The target is a bacterial NIL domain-containing protein. Its binding site combines the edge of a β-sheet, where backbone groups can pair with another strand, and a neighbouring surface of helix and strand side chains.

Target sequence: MSATIRKLTMSFPQKLIREPILHNISMKFGVVFNISRANVNDEMGYLELSLEGTDEALDQAIKYLSERGVTITES

Starting binder, a 70-residue miniprotein: DVNEIFQAILELQEKLPKKGGKFNIDATLNPEDEGSFRIEIKHGNKPPVVLEADTAEEILEKLKKYIESL

This is the structural model for those sequences.
Amino acid sequence: MSATIRKLTMSFPQKLIREPILHNISMKFGVVFNISRANVNDEMGYLELSLEGTDEALDQAIKYLSERGVTITES
Amino acid sequence: DVNEIFQAILELQEKLPKKGGKFNIDATLNPEDEGSFRIEIKHGNKPPVVLEADTAEEILEKLKKYIESL
């Protein structure tokens, strides 16, 4: 098993905050997330987090998030 | 657990709009460099509320108490 940790920042509109998008990627792709910073206001959400999983699972998770309207920057 | 803290933040952000006014919640939850947890809550024209703790358990308890006071 070859696990990698990727550190990401995510920006998303308020409507996505109510959706369990992080729970979904954990369930769908078997990735583990850990949030280090969060900023939430009336208009948007912003997260700094790490994702751990195989490179394939992380690629799938990031693609899933992007397709749902999350803006992702990898650090 | 940091993910539990985030879930409580989501609960807070759902309750704050019902009280009127704009809000901002800013949280530092993984203090890799410094070891401190900090949550700043701005709501409407009220002075900012700052919650700080050294552990995830302590900051979660403080956040839960704040939410209960609403």
């Amino acid at each position: 098993m070859s696990a990698t940790i990727r550190k990401l920042t995510m920006s998303f509109p308020q409507k996505l905050i109510r959706e369990p998008i992080l729970h979904n990627i954990s369930m769908k792709f078997g990735v583990v997330f850990n949030i280090s910073r969060a900023n939430v206001n009336d208009e948007m959400g912003y997260l700094e987090l790490s994702l751990e999983g195989t490179d394939e699972a992380l690629d799938q998770a990031i693609k899933y998030l992007s397709e749902r309207g999350v803006t992702i920057t990898e650090s | 657990d940091v993910n539990e803290i985030f879930q409580a933040i989501l609960e807070l952000q759902e309750k704050l709009p019902k009280k009127g006014g704009k809000f901002n919640i800013d949280a530092t939850l993984n203090p890799e460099d410094e070891g401190s947890f900090r949550i700043e809550i701005k709501h409407g024209n009220k002075p900012p509320v700052v919650l700080e703790a050294d552990t995830a358990e302590e900051i979660l308890e403080k956040l839960k108490k704040y939410i209960e006071s609403l």

All structures and binding effects described here are computed predictions, and none has been measured.

At the start, the binder's first helix lies against target Gln14, Ile17, Phe33, Ile35, Ala38 and Leu47. Its first strand and the flanking loops run along the target from Ser36 to Asp42. Each round mutates the parent sequence, meaning the best design so far.

## Round 1: F6K/L10Q/D26Y

F6K/L10Q/D26Y, placed in the starting sequence, shifts predicted binding very unfavorably. Binder Phe6 rests against target Ile35, Ala38 and Leu47, whereas lysine keeps only Ile35. Binder Gln10 trades packing against target Ile17 for a hydrogen bond to its backbone, and binder Tyr26 gives up the salt bridge to target Arg37. Hydrogen bonds elsewhere also disappear. Putting charge on a hydrophobic patch is plausibly costly, though no mutation is isolated.

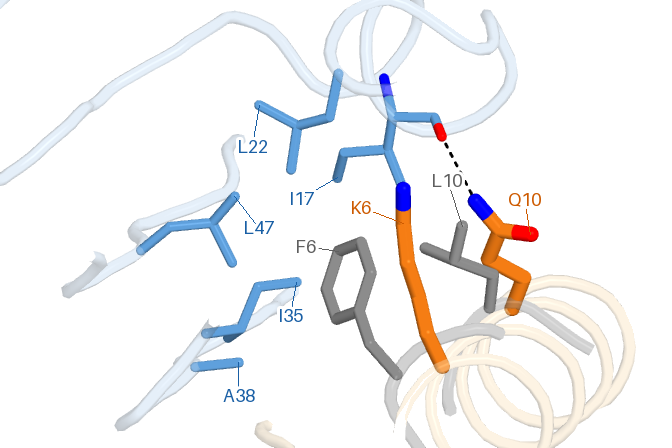
F6K and L10Q near target Ile17, Ile35, Ala38 and Leu47, with old side chains gray, new ones orange and target residues blue. The close-ups each come from a single predicted structure, whose polar contacts are dashed; the text follows the consensus of the predictions, so the two can differ.

## Round 2: N3W/D26L/L29M

The N3W/D26L/L29M variant shows reduced binding in the model. Binder Trp3 gains contact with target Leu22 and Ile35 but loses a hydrogen bond to the Phe33 backbone, and binder Met29 also reaches Ile35. Leucine at binder position 26 cannot form the salt bridge with target Arg37. The added packing apparently fails to repay the lost polar interactions.

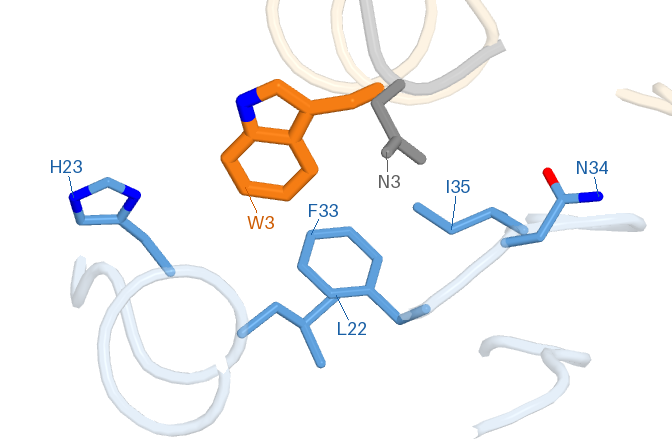
N3W beside target Leu22, Phe33 and Ile35.

## Round 3: V2S

The prediction for V2S: probably a better binder. Near the start of the binder helix, Val2 simply leans on target Ile35. Serine keeps that contact and adds hydrogen bonds to target Asn34 and the Ile35 backbone, which likely outweigh the bond lost between binder Asn3 and target Phe33. S2 replaces valine in the parent sequence.

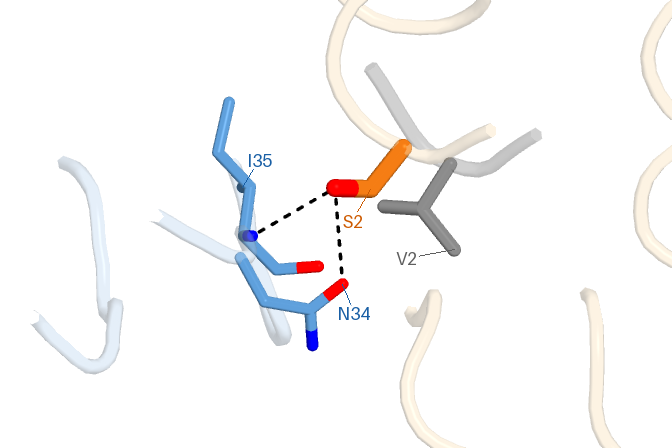
V2S beside target Asn34 and Ile35.

## Round 4: N3E

With N3E, the modelled association seems to hold. Asparagine and glutamate at this binder helix position both lie against target Phe33, and the new charge finds no partner. The parent sequence keeps Asn3.

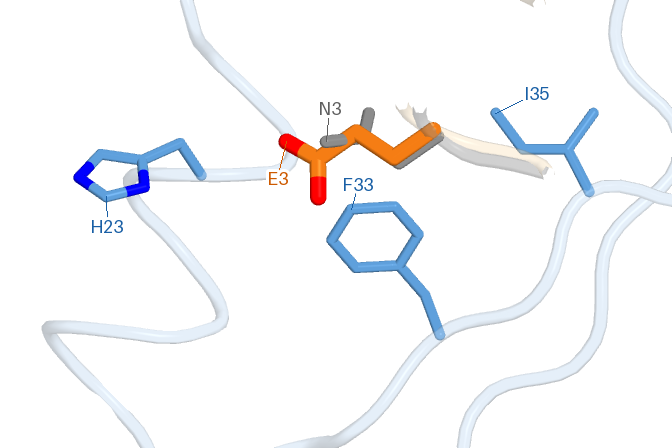
N3E near target His23, Phe33 and Ile35.

## Round 5: L10A/Q13K/E14M

Given L10A/Q13K/E14M, the model expects diminished binding. Along the binder helix, Lys13 preserves the hydrogen bond to target Gln14 and Met14 gains packing against target Arg18, but Ala10 hardly reaches target Ile17. Either the lost packing or the more positive charge near Arg18 could be responsible.

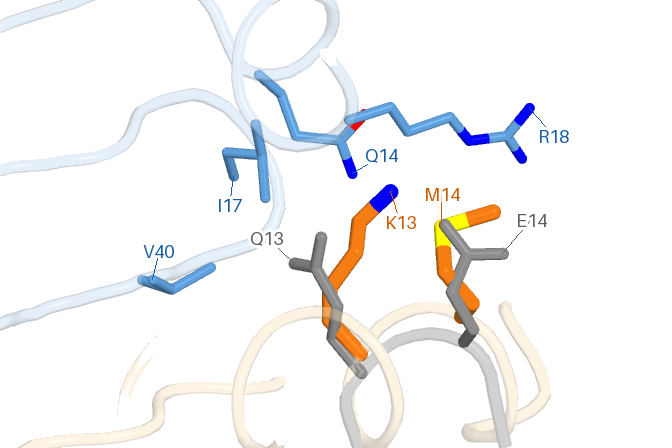
Q13K and E14M near target Gln14, Ile17 and Arg18.

## Round 6: N3E/F6W/E34T

Introducing N3E/F6W/E34T into the parent sequence shifts predicted binding favorably. Binder Trp6 retains phenylalanine's contacts with target Ile35, Ala38 and Leu47, and its larger ring extends to target Phe12 and Val40. Fuller coverage of this hydrophobic patch is the likeliest explanation, since N3E alone is neutral and binder loop position 34 makes no lasting target contact. F6W is not tested alone, however, and all three mutations are carried forward.

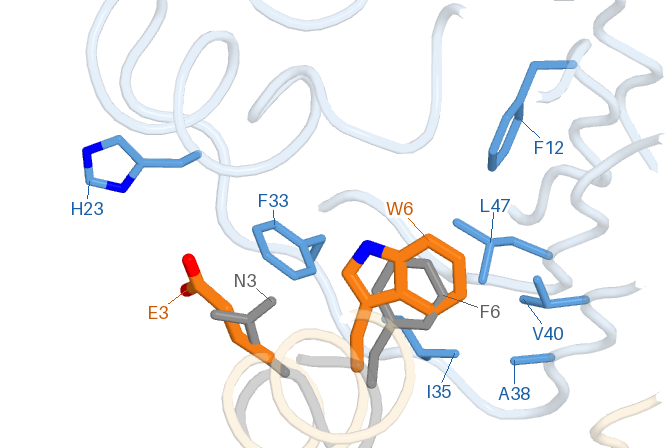
F6W and N3E among target Phe12, Phe33, Ile35, Ala38, Val40 and Leu47.

## Round 7: Q13I/K22N/L29Q

The Q13I/K22N/L29Q variant shows greatly reduced predicted binding. Binder Ile13 exchanges the hydrogen bond to target Gln14 for contact with Ile17 and Val40. In the binder's loops, Asn22 still touches target Asp42, while Gln29 keeps its backbone pairing but loses leucine's packing against target Ile35 and Ser36. Both losses may contribute, as may a broken hydrogen bond from binder Ser2 to target Asn34.

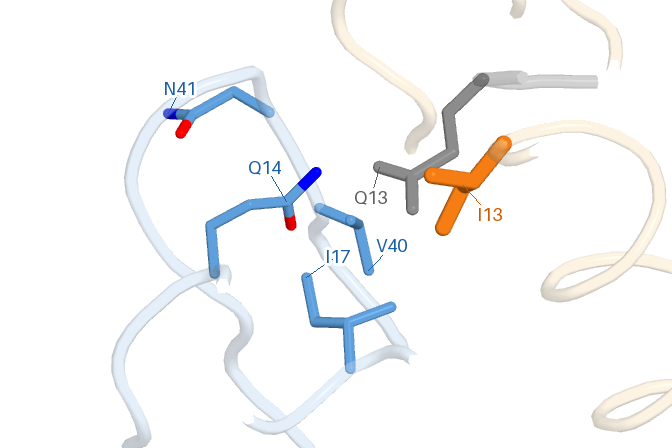
Q13I near target Gln14, Ile17 and Val40.

## Round 8: L10W/I25R/D26E

The computed verdict on L10W/I25R/D26E: probably a much worse binder. In the parent sequence, Leu10 covers target Ile17, Ile25 pairs with the target Val40 backbone, and Asp26 engages target Arg37 and Asn39. The variant cannot be placed reliably on the target, so there are no new contacts to explain the result.

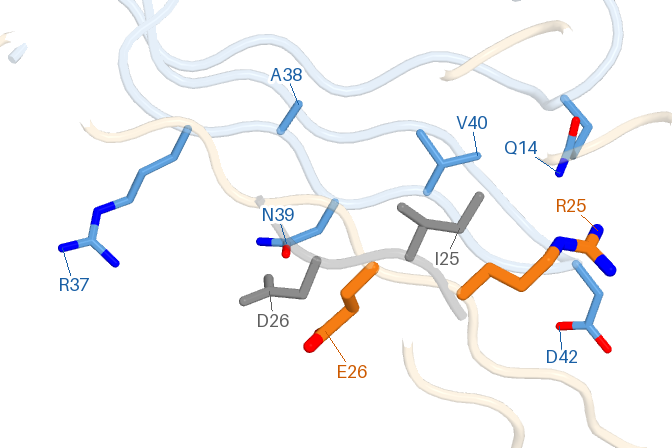
D26E and I25R with target Arg37, Asn39 and Val40.

## Round 9: Q13R/K22H/D26N

With Q13R/K22H/D26N, the modelled association seems to deteriorate. Binder His22 gains a hydrogen bond to target Asp42, but binder Arg13 loses the bond to target Gln14 and brings positive charge close to target Arg18. Neutral Asn26 on the binder strand forfeits the salt bridge to target Arg37. Both of these charge changes look ill suited to the nearby arginines.

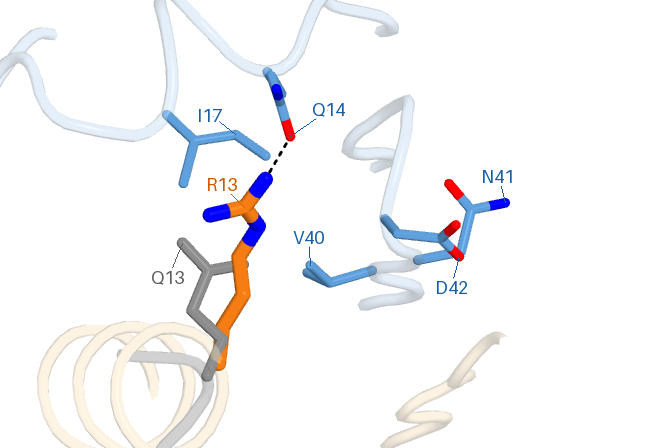
Q13R near target Gln14, Ile17 and Val40.

## Round 10: W6V/N24Q/D26Q

Given W6V/N24Q/D26Q, the model expects sharply diminished binding. Of the broad target patch that tryptophan covers, binder Val6 reaches only Ile35. Binder Gln24 maintains its position's hydrogen bond to target Asn39, whereas binder Gln26 loses the polar links to target Arg37 and Asn39. The damage probably comes from positions 6 and 26.

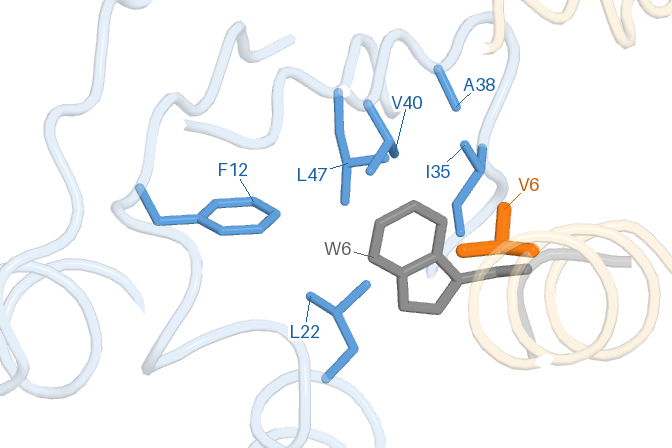
W6V facing target Phe12, Ile35, Ala38, Val40 and Leu47.

## Round 11: I25L

I25L, placed in the parent sequence, shifts computed binding unfavorably. The binder strand still pairs with target Val40 and even adds a backbone hydrogen bond to Asn39. Yet binder Trp6 loses contact with target Ala38, and binder Lys22 and Phe23 stop packing against target Asp42. Moving the side chain's branch point may be enough to reseat its neighbours.

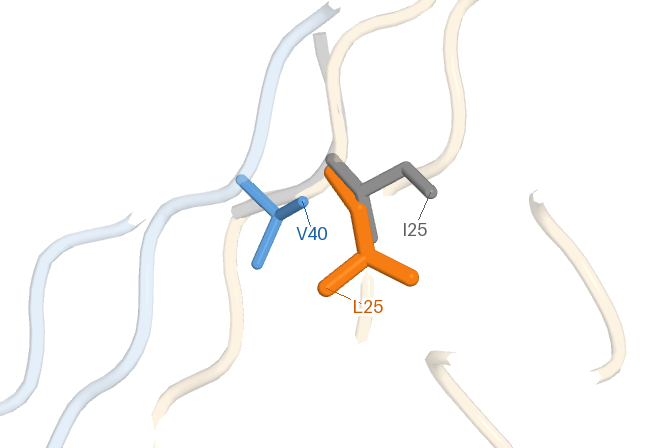
I25L beside target Val40.

## Round 12: Q13L

The Q13L variant shows reduced predicted binding. Binder Leu13 lies against target Ile17 and Val40 and makes a backbone hydrogen bond with Arg18, but its side chain cannot bond to target Gln14. Binder Asp26 also loses its bond to target Asn39. This single mutation suggests that glutamine's amide is worth more here than extra hydrophobic contact.

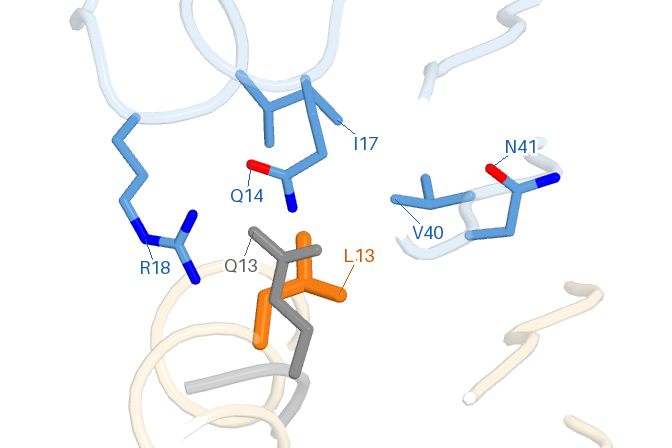
Q13L among target Gln14, Ile17, Arg18 and Val40.

## Round 13: I9P/K22H/D26S

The prediction for I9P/K22H/D26S: probably a far worse binder. Binder position 9 only grazes the target either way, but proline lacks a backbone NH and may distort the helix, consistent with contacts lost at binder Ser2 and Glu3. Binder Ser26 also drops the salt bridge to target Arg37. A new hydrogen bond from binder His22 to target Asp42 evidently does not compensate.

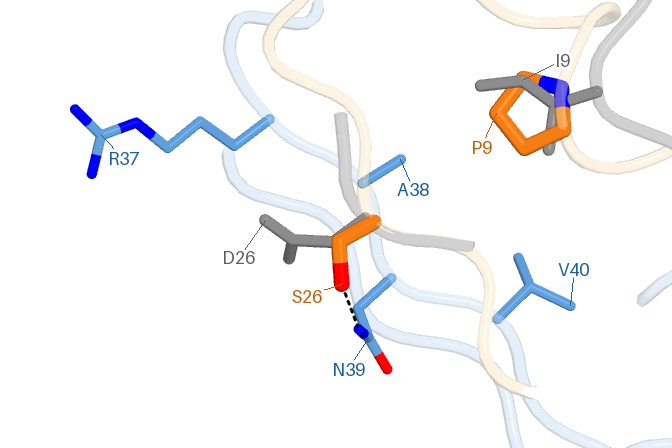
D26S and I9P near target Arg37, Ala38, Asn39 and Val40.

## Round 14: F23L

With F23L, the computed association seems to weaken. Phe23, on the binder's first strand, spreads across target Val40, Asn41 and Asp42. Leucine retains only the backbone hydrogen bond to Asp42, and neighbouring binder Lys22 loses its contact too. A broad, flat ring appears to suit this surface better.

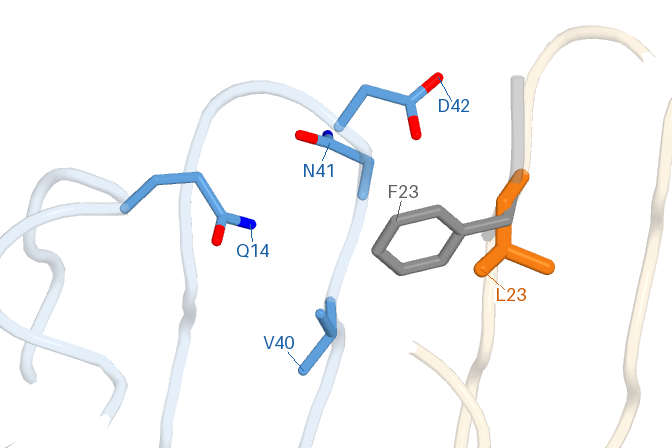
F23L beside target Val40, Asn41 and Asp42.

## Round 15: I25E

Given I25E, the model expects much weaker binding. Backbone pairing with target Val40 survives, and a backbone bond to target Asn39 appears as binder Asp26 loses its own bond to that residue. These modest changes do not explain so large a drop. One possibility is the cost of shielding a carboxylate from water beside hydrophobic Val40.

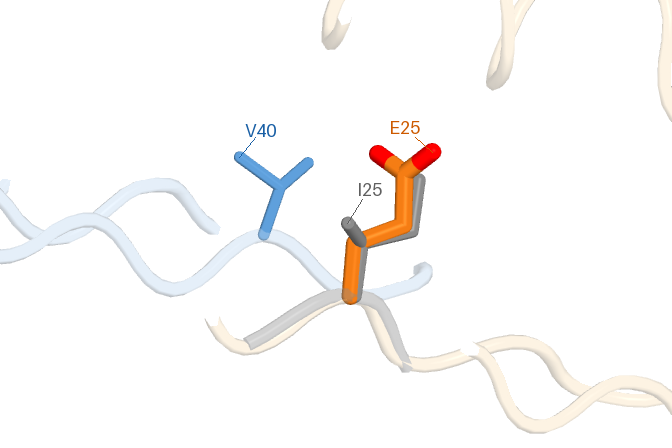
I25E beside target Val40.

## Round 16: E3Q/Q13H/F23G

Placing E3Q/Q13H/F23G in the parent sequence shifts predicted binding unfavorably. Binder Gln3 stays against target Phe33, while binder Gly23 loses all the ring's packing. Binder His13 takes up contact with target Val40, Asn41 and Asp42 but abandons Gln14, so it seems at best a partial substitute for the missing ring.

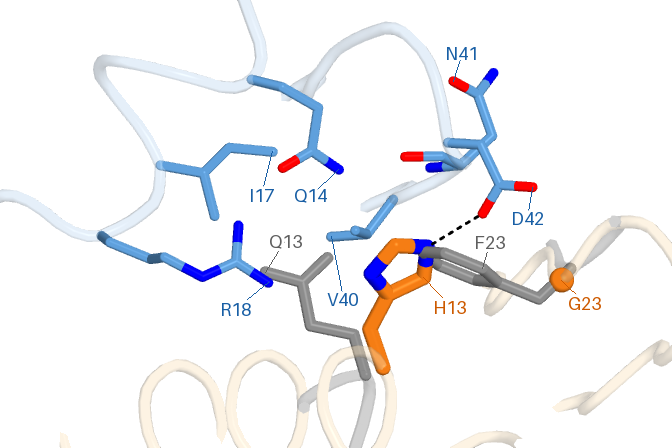
Q13H and F23G near target Gln14, Val40, Asn41 and Asp42.

## Round 17: S2A/F23L/I25V

The S2A/F23L/I25V variant shows greatly reduced binding in the model. Binder Ala2 lacks serine's hydrogen bonds to target Asn34 and Ile35, and binder Leu23 again sheds the aromatic packing. Binder Val25 preserves strand pairing with target Val40. The drop exceeds that of F23L alone, suggesting that at least one of the other mutations adds a cost.

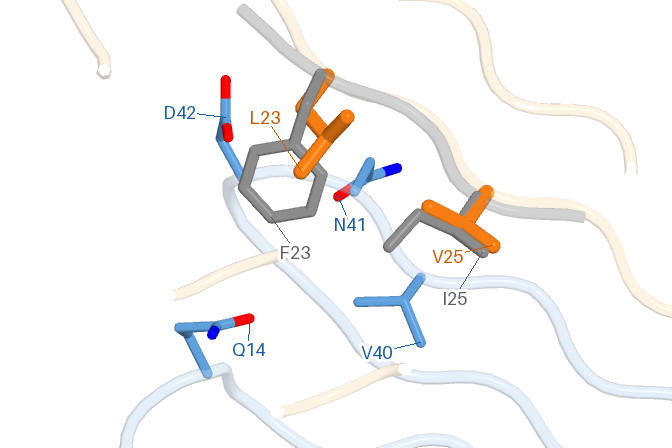
F23L and I25V along target Val40, Asn41 and Asp42.

## Round 18: L10T/P17K/N30D

The computed verdict on L10T/P17K/N30D: probably a better binder. Binder Thr10 stays against target Ile17, which binder Trp6 and Gln13 now also reach. Where proline has no stable contact, binder Lys17 touches and hydrogen-bonds to target Gln14, and binder loop residue Asp30 settles against target Ser36. Binder Glu3 gains a hydrogen bond to target His23, while binder Phe23 loses its backbone bond to target Asp42. The benefit cannot be assigned to one mutation, and all three join the parent sequence.

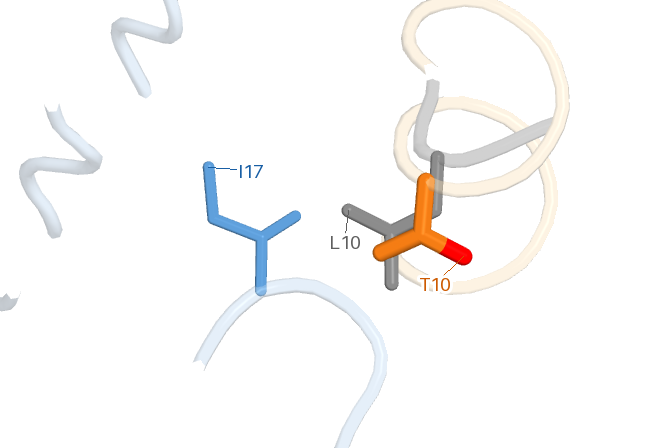
L10T beside target Ile17.

## Round 19: S2M/E3I/I25W

With S2M/E3I/I25W, the modelled association seems to deteriorate severely. The mutations remove the binder side chains that hydrogen-bond to target Ile35 and His23, and put a bulky ring opposite target Val40. No dependable arrangement of the complex emerges, so crowding and lost bonds remain conjectures.

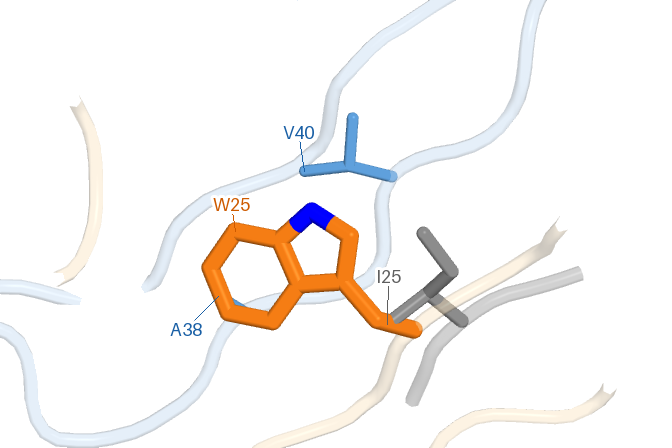
I25W with target Ala38 and Val40.

## What this target wants

The overall best design comes from round 18. It carries V2S/N3E/F6W/L10T/P17K/N30D/E34T and is predicted to bind far better than the starting design, with a confidently modelled interface.

Final sequence: DSEEIWQAITELQEKLKKKGGKFNIDATLDPEDTGSFRIEIKHGNKPPVVLEADTAEEILEKLKKYIESL

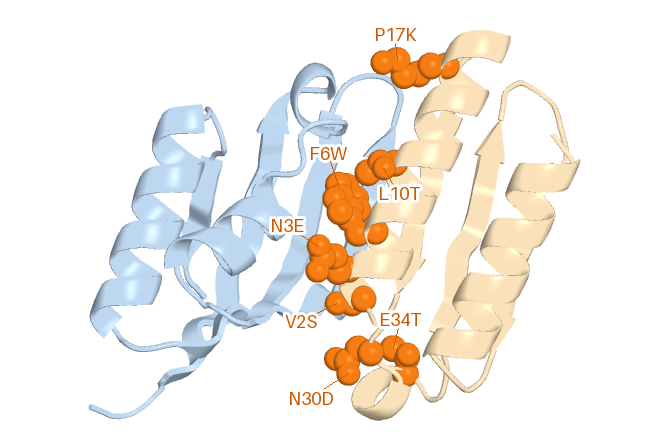
The final complex, with the target pale blue, the binder pale orange and side chains that differ from the start as orange spheres.

The predictions favor a binder that extends the target's sheet, pairing the backbones of its residues 25, 27 and 29 with target Val40, Ala38 and Ser36. Along that stretch they favor an aromatic ring at binder position 23, isoleucine at 25, and aspartate at 26 opposite target Arg37. Every variant lacking this aspartate fares worse, although each carries other mutations too.

On the binder helix, the predictions favor a large aromatic at position 6 over the hydrophobic patch, a small hydrogen-bonding residue at 2 beside target Ile35, and glutamine at 13 facing target Gln14. Leucine or threonine at binder position 10 maintains packing against target Ile17, while binder Lys17 and Asp30 have support only as part of a group.

The changes to avoid, by these predictions, are shrinking the rings at binder positions 6 and 23, putting charge at 6 or 25, reshaping Ile25, trading Gln13 for a hydrophobic residue, and probably placing proline in the middle of the helix.